# A nanobody against an HTH cro/C1-type domain from Labilibaculum

The starting design was a 116-residue nanobody seated against the helices and a connecting loop of an HTH cro/C1-type domain-containing protein from Labilibaculum. All structures and binding effects described here were predicted by a model, and none was measured at the bench.

Target sequence: MQKKFNINDRLGNLKAKEGAALRKAIALMMGRTREHVSRILNAPEGSSKDFPSEVIIRLADFFECNPEDLYNTPPRPINKKELFNVEHD

Starting nanobody: EVQLVESGGGLVQAGGSLRLFCAASGFTISDYPTAWLRQAPGKRREWVALILESGKAFYADSVKDRFTISRDNAKNTVSLQMNSLKPEDTAIYFCARDSDDGSLLWGQGTQVTVSS

Computed backbone of the complex, before any changes:
């Protein structure tokens, strides 16, 4: 079954120390355990699990891609109402 | 034994500056990514800044261009320079590190209060 994110694959292509550092960084940015982060990273397509938009933006900057490129199936465009409501992205 | 201790907080007027310090003991600060997070009364803790082992830094959008995270390996500290402070920056600031068991190691926190 396809995963929601390709982030694990991208992290695995880095040097081992750099990949490990970024996994810790995601946990730190979320204020969560690495286990919590791992559950999101391994979420199947269709899952409601997601990262905060701040985390997605920073990962996209690091991998020099667009935020939508981190998803295996590009998410549908976010309308202005969804973007400006106070919710998890 | 392994500890993080924050300092440098205080009361400052809007537009002012403060420098926070995160002192590490029992481990070498440069071997771990370190983050600053903050918590205002009645709000959830939110991430502020992160520095990787490599020295690469990341910032939350709300503090970008106003805050600078840096590391001093000789003093075994991470610092947060906070410029152009706003009342919305009022919070307890914590530094954090990832622990070997996957949980986070936190300091005690230092209070920053920005008056208008």
């Amino acid at each position: 079954m396809q995963k929601k994110f390709n982030i694990n694959d991208r992290l695995g292509n880095l040097k081992a120390k750099e990949g490990a550092a970024l996994r810790k960084a995601i946990a730190l940015m979320m204020g969560r355990t690495r286990e919590h982060v791992s559950r999101i990273l391994n979420a199947p397509e269709g899952s409601s699990k997601d990262f905060p938009s701040e985390v997605i933006i920073r990962l996209a900057d690091f991998f020099e891609c667009n935020p939508e490129d981190l998803y295996n199936t590009p998410p549908r465009p976010i309308n202005k109402k969804e973007l400006f409501n106070v919710e998890h992205d | 034994e392994v500890q993080l201790v924050e300092s440098g907080g205080g009361l400052v007027q809007a537009g002012g500056s403060l420098r926070l310090f995160c002192a590490a003991s029992g481990f070498t600060i440069s071997d771990y990514p370190t983050a600053w997070l903050r918590q205002a009364p009645g709000k959830r803790r939110e991430w502020v800044a992160l520095i990787l082992e490599s020295g690469k830094a990341f910032y939350a959008d709300s503090v970008k261009d106003r805050f600078t995270i840096s590391r001093d390996n000789a003093k075994n500290t991470v610092s947060l320079q906070m410029n152009s402070l706003k009342p919305e920056d009022t919070a307890i600031y914590f530094c954090a590190r990832d622990s070997d068991d996957g949980s986070l190691l936190w300091g005690q926190g230092t209070q920053v209060t920005v008056s208008s």

Residues are numbered sequentially along each chain, without an antibody numbering scheme. The target's Leu28 lay at the centre of the site, surrounded by the binder's Pro33 and Ala35 from CDR1, Leu50 from CDR2 and Leu104 from CDR3. On one flank, the target's Arg34 formed hydrogen bonds with the CDR3 backbone and a salt bridge with the binder's Asp98. On the other, the target's Arg58 met the binder's Trp47, Tyr59 and Asp61.

Each trial changed the parent sequence, meaning the best design up to that point.

## CDR3 and the target's Arg34

Trial 1 made the CDR3 swap D98L, which left the design about as likely to bind, by the model. Aspartate had contacted the target's Lys24 and paired with its Arg34, whereas leucine lay against Lys24 and Leu28. The binder's Ser99 also lost its backbone hydrogen bond to that arginine. New hydrophobic contact may have offset the polar losses, and the parent sequence stayed.

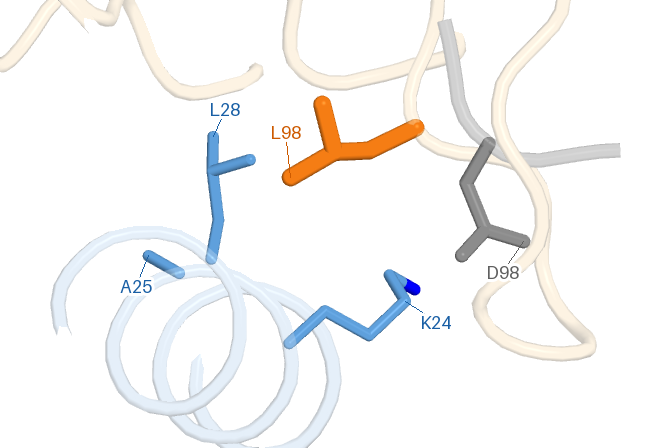
D98L, with the old binder laid onto the new pose, the old side chain gray, the new one orange and the target's Lys24, Ala25 and Leu28 blue. The close-ups each come from a single predicted structure, whose polar contacts are dashed; the text follows the consensus of the predictions, so the two can differ.

Trial 2 combined D98V with G102P, and the model found this variant far less likely to bind. It could not be placed reliably on the target and was dropped. The binder's Gly102 had shared a backbone-to-backbone hydrogen bond with the target's Arg34. Proline restricts the backbone and lacks an amide hydrogen, so it may have distorted CDR3, though valine could also have contributed.

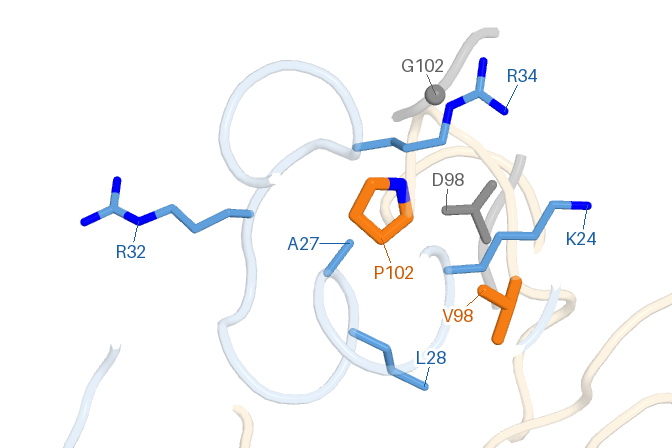
D98V and G102P near the target's Lys24, Leu28 and Arg34.

## CDR1 and CDR2 along the target's helices

In trial 3, P33Y in CDR1 and R97Q in CDR3 made predicted binding far less likely. Proline had rested against the target's Lys24 and Leu28, while arginine had only grazed that leucine. A bulky tyrosine might have crowded the helix, but no dependable arrangement emerged to show this. Neither swap was kept.

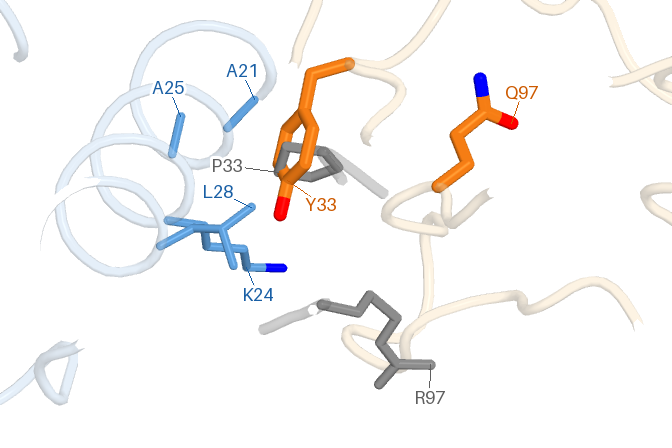
P33Y and R97Q with the target's Ala21, Lys24, Ala25 and Leu28.

Trial 4 put E53R and F58R into CDR2, giving a design far less likely to bind, by the model. Glutamate had lightly brushed the target's Ala21 and Lys24, and phenylalanine the target's Arg58. Added positive charge near lysine and arginine could have been repulsive, although the variant's placement was too uncertain to tell. It was discarded.

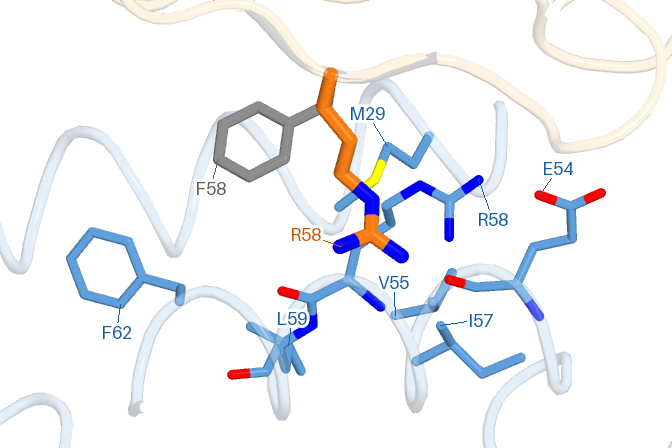
F58R laid onto the earlier design's pose, with target residues including Met29, Glu54 and Arg58.

Trial 5, P33G alone, left the modelled chance of binding about level. Glycine gave up proline's contact with the target's Lys24 and scarcely reached its Leu28. Elsewhere, the binder's Phe58 gained contact with the target's Met29, while the binder's Asp98 lost its packing against the target's Arg34. The proline ring thus seemed dispensable, but the parent sequence was retained.

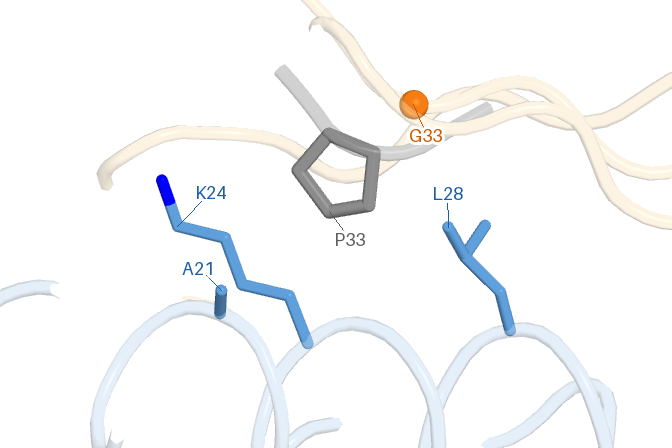
P33G beside the target's Ala21, Lys24 and Leu28.

With L50D and R97T, trial 6 was far less likely to bind in the prediction. The binder's Leu50 had covered the target's Ala25, Leu28 and Met29, a hydrophobic patch where burying a carboxylate should be costly. That explanation remained tentative, because the model settled on no clear complex and the binder had also lost Arg97, at the fringe of the site. Both swaps were dropped.

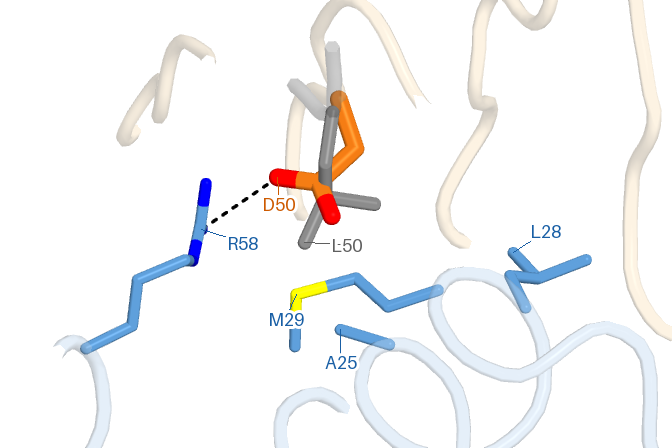
L50D with the target's Ala25, Leu28, Met29 and Arg58.

With P33I and T34I in CDR1, trial 7 was far more likely to bind, by the model. The binder's Ile33 kept proline's contacts with the target's Lys24 and Leu28 and also reached its Ala21, suggesting that a branched aliphatic group suited this helix face. The binder's Thr34 had skimmed the target's Leu28, and its replacement had no consistent contact, though it might have helped shape the loop. The pair entered the parent sequence with their separate effects unknown.

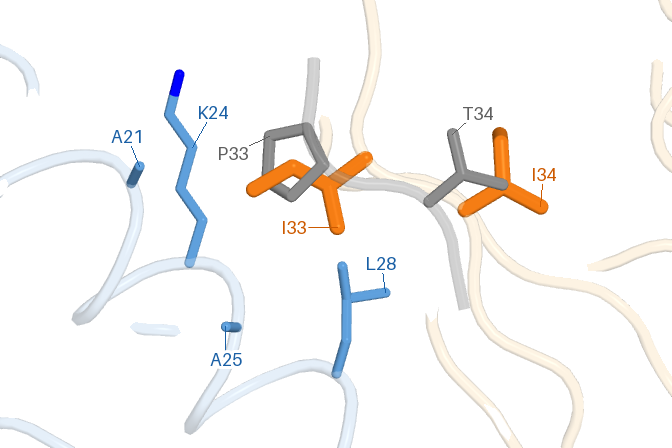
P33I and T34I with the target's Ala21, Lys24, Ala25 and Leu28.

Trial 8 made the single CDR2 swap L52F, and the model judged binding more likely. Leucine had made no lasting contact, but phenylalanine lay against the target's Ala21 and Ala25. These small residues, a helical turn apart, probably offered a shallow nonpolar surface that a flat ring could cover. The swap was carried forward.

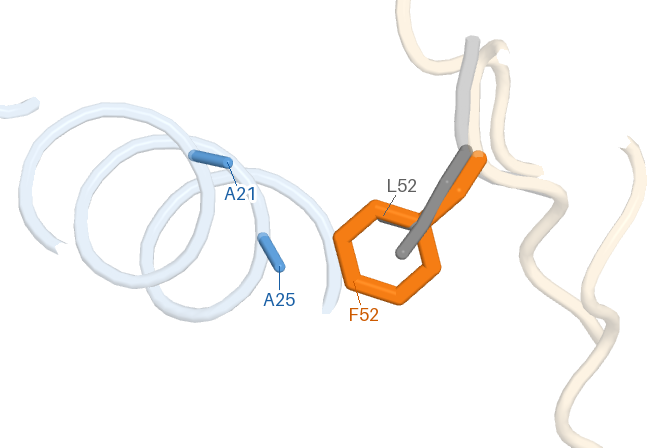
L52F beside the target's Ala21 and Ala25.

## CDR2 and its neighbours, from the target's Ala21 to Arg58

Trial 9 paired F58Y with Y59N and was about as likely to bind as the parent sequence, by the model. The binder's Phe58 had lacked a steady partner, and tyrosine there only brushed the target's Arg58. The binder's Asn59 preserved the hydrogen bond to that arginine, presumably because the bond used its backbone. Neither swap was adopted.

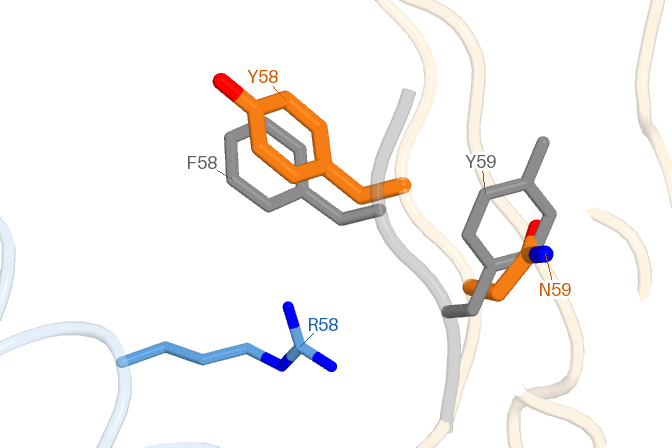
F58Y and Y59N beside the target's Arg58.

Trial 10 paired F58W with the CDR3 swap S99R, making predicted binding more likely. Unlike phenylalanine, the larger tryptophan reached the target's Leu22, Met29 and Arg58. The binder's Arg99 kept serine's backbone hydrogen bond to the target's Arg34, while the binder's Phe52 lost contact with the target's Ala21. Extra surface buried by the indole was a plausible cause, although neither swap was tested alone. Both joined the parent sequence.

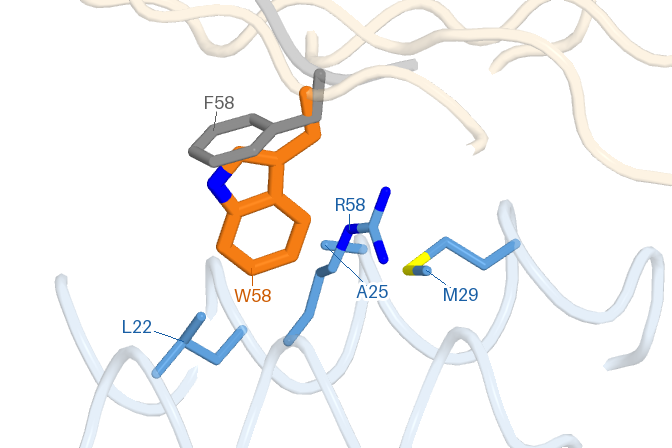
F58W with the target's Leu22, Ala25, Met29 and Arg58.

After I33Y and L50A in trial 11, the model rated binding far less likely. Tyrosine added the target's Ala25 to the Ala21 and Leu28 that isoleucine had touched, but alanine lost leucine's hold on Ala25. The nanobody shifted, bringing its Phe52 against the target's Ala21 and Leu22 and its Lys56 against the target's Phe62. Meanwhile, the binder's Trp47 and Asp61 lost contacts with the target's Glu54, and the binder's Arg99 lost its bond to the target's Arg34. Redistributing bulk seemed to have unseated both flanks, and the pair was rejected.

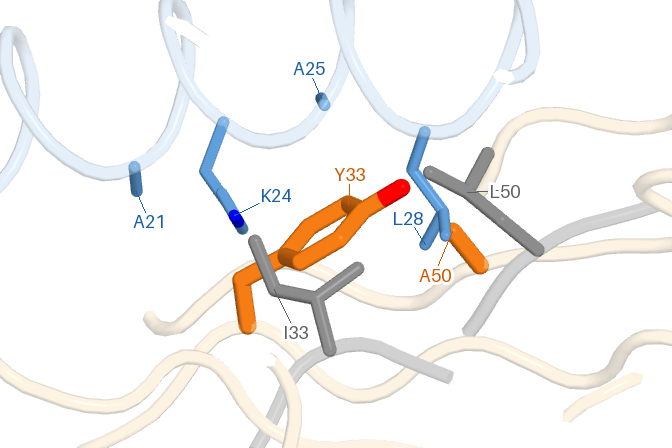
I33Y and L50A with the target's Ala21, Lys24, Ala25 and Leu28.

Trial 12, I33P with W58R, was far less likely to bind, by the model. Proline touched the target's Lys24 and Leu28 but no longer its Ala21. Arginine gave up tryptophan's contacts with the target's Leu22 and Met29 and merely grazed the target's like-charged Arg58. The binder's Leu50 gained contact with the target's Leu28 as the binder's Leu104 lost it. Reduced hydrophobic coverage at either swapped position could explain the drop, and neither swap was kept.

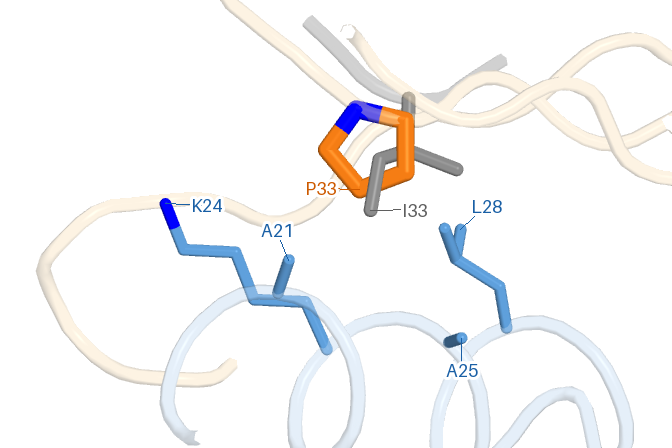
I33P with the target's Ala21, Lys24, Ala25 and Leu28.

The CDR2 swap K56R in trial 13 left the predicted likelihood of binding much the same. Neither side chain engaged the target consistently, although the binder's Phe52 picked up the target's Leu22. Exchanging one positive residue for another outside the contact surface apparently mattered little, so lysine stayed.

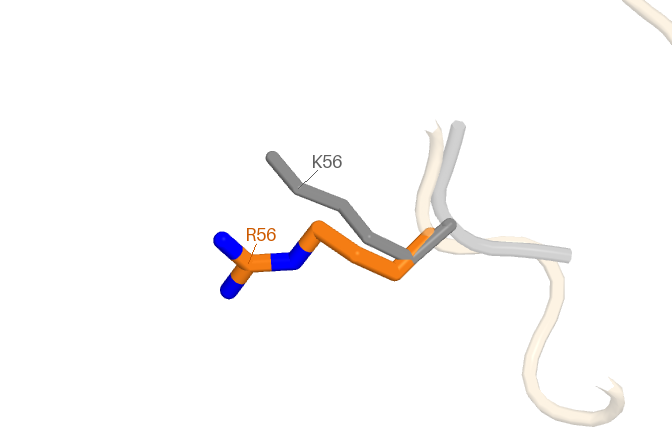
K56R, with no target residue near enough to be drawn.

## Around CDR3, from the target's Lys24 to Arg34

Trial 14 introduced Y59W and D98W, and binding became far less likely, by the model. The binder's Trp59 kept the backbone bond to the target's Arg58. Where aspartate had touched the target's Lys24, tryptophan spread across Lys24, Ala25 and Leu28. The nanobody moved, and CDR2 gained contacts with the target's Leu22 and Phe62. However, the binder's Ile33 left the target's Leu28, and the binder's Asp61 and Arg99 lost their backbone bonds to the target's Glu54 and Arg34. The large CDR3 ring may have displaced its neighbours. The parent sequence stood.

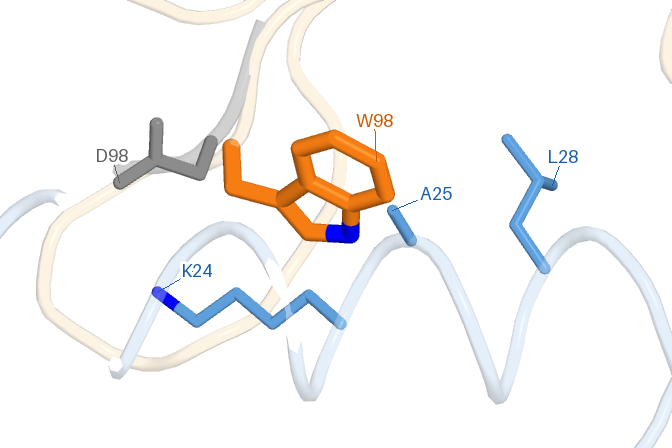
D98W, with the old binder laid onto the new pose, beside the target's Lys24, Ala25 and Leu28.

In trial 15, G102Y and L104Y gave a design that the model found far less likely to bind. The binder's Tyr102 leaned on the target's Arg34 in place of glycine's backbone bond, and the binder's Asp100 lost its bond there too. The binder's Tyr104 kept leucine's contacts with the target's Leu28 and Arg32 and hydrogen-bonded to the latter's backbone, but left the target's Gly31. Although the binder's Ile33 and Phe52 gained helix contacts, these seemingly could not repay the disturbed backbone pairing. Both swaps were dropped.

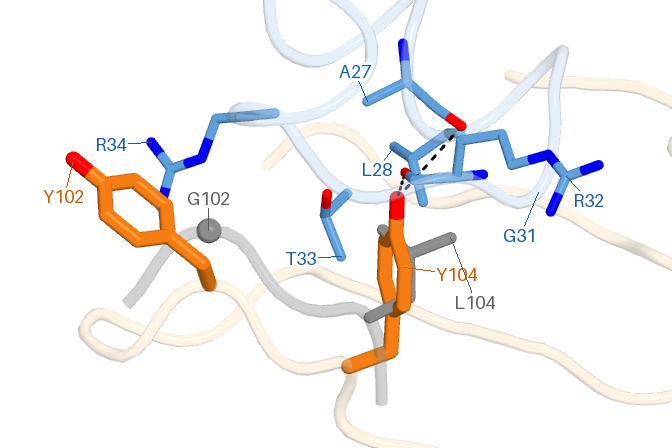
G102Y and L104Y with target residues including Leu28, Gly31, Arg32 and Arg34.

Trial 16, D100E with S103T, made binding neither more nor less likely to any clear degree, by the model. Glutamate kept aspartate's backbone bond to the target's Arg34, and threonine, like serine, hardly reached the target's Thr33. Chemistry and contacts were largely conserved, and the parent sequence was unchanged.

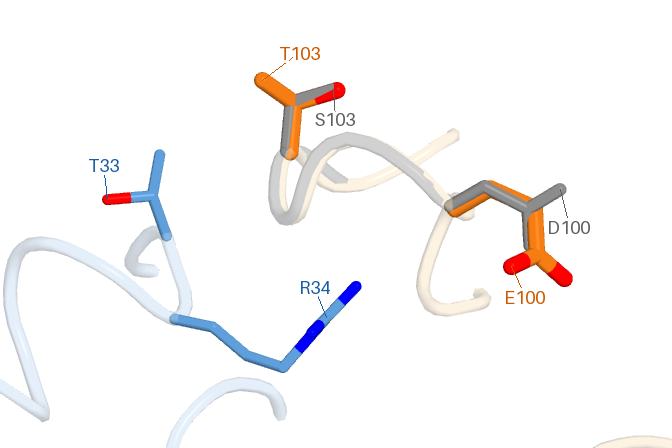
D100E and S103T beside the target's Thr33 and Arg34.

Trial 17 combined A35I in CDR1 with S103Y, and predicted binding was far less likely. Isoleucine touched the target's Leu28 as alanine had, while tyrosine lost serine's faint contact with the target's Thr33. The binder's Ile33, Trp47 and Phe52 gained contacts, but its Arg99, Asp100 and Gly102 all lost their backbone bonds to the target's Arg34. Extra bulk at either swapped position may have pushed CDR3 out of register, and neither swap was retained.

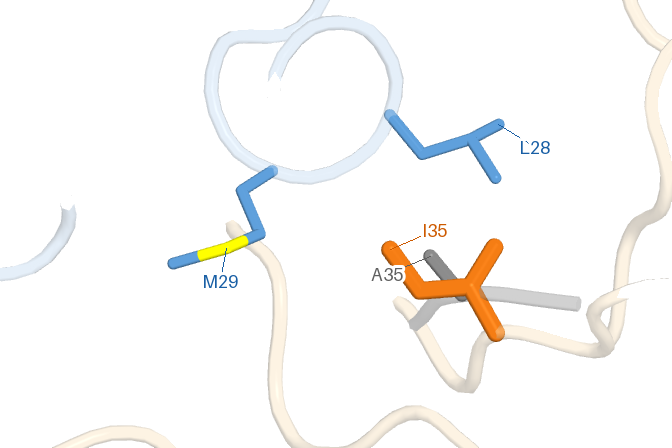
A35I beside the target's Leu28 and Met29.

With D98E and S103F, trial 18 was about as likely to bind as the parent sequence, by the model. Glutamate kept the contact with the target's Lys24 and formed a salt bridge to its Arg34, which aspartate no longer made in this parent. Phenylalanine settled against the target's Thr33, which serine had only skimmed. The binder's Arg99 lost its backbone bond, perhaps cancelling these gains, and the swaps were not adopted.

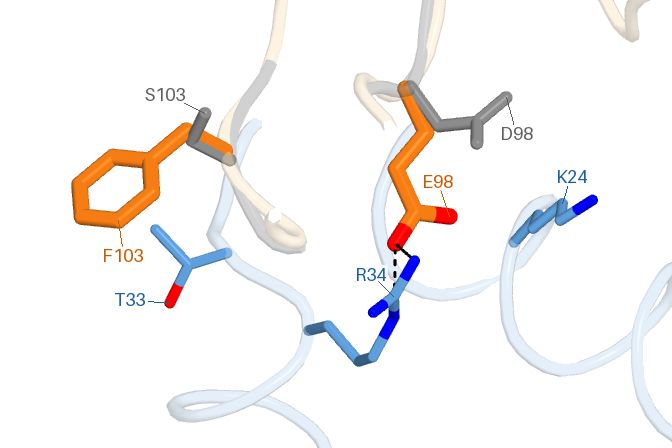
D98E and S103F with the target's Lys24, Thr33 and Arg34.

## The whole interface

The best design was the one from trial 10, carrying P33I, T34I, L52F, F58W and S99R. By the model, it was far more likely to bind than the starting nanobody, and its interface was predicted with confidence.

Final nanobody: EVQLVESGGGLVQAGGSLRLFCAASGFTISDYIIAWLRQAPGKRREWVALIFESGKAWYADSVKDRFTISRDNAKNTVSLQMNSLKPEDTAIYFCARDRDDGSLLWGQGTQVTVSS

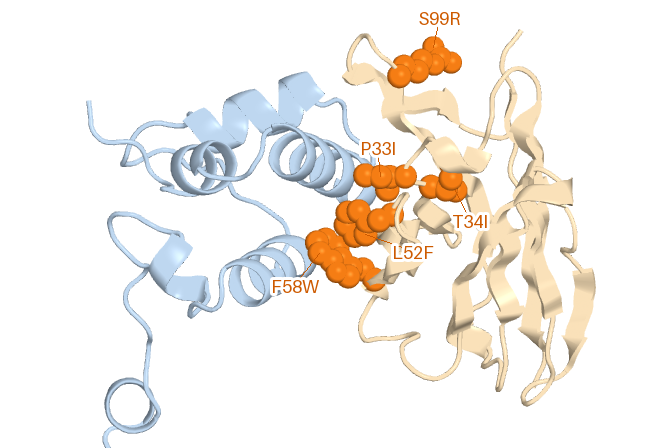
The final complex, with the target pale blue, the binder pale orange and the side chains that differ from the start as orange spheres.

The predictions favored a closely fitted hydrophobic surface over the target's helix from Ala21 to Met29. The binder supplied it with aliphatic Ile33, Leu50 and Leu104, small Ala35, and aromatic Trp47, Phe52 and Trp58. Among the retained swaps, only L52F had its predicted benefit isolated.

On the flanks, the predictions favored keeping the binder's Asp61 and residue 59 backbone against the target's Arg58, and the CDR3 backbone against the target's Arg34. Losing the bond from binder residue 99 could be tolerated, whereas losing those from residue 100 and Gly102 accompanied large predicted declines. The salt bridge from binder residue 98 appeared optional.

The changes to avoid, all inferred from paired swaps, were charge at binder positions 50 and 58, shrinking Leu50, replacing Gly102, and excess bulk at positions 33, 35, 98 and 104. In these predictions, added packing helped when it left the nanobody seated and the CDR3 backbone paired with the target.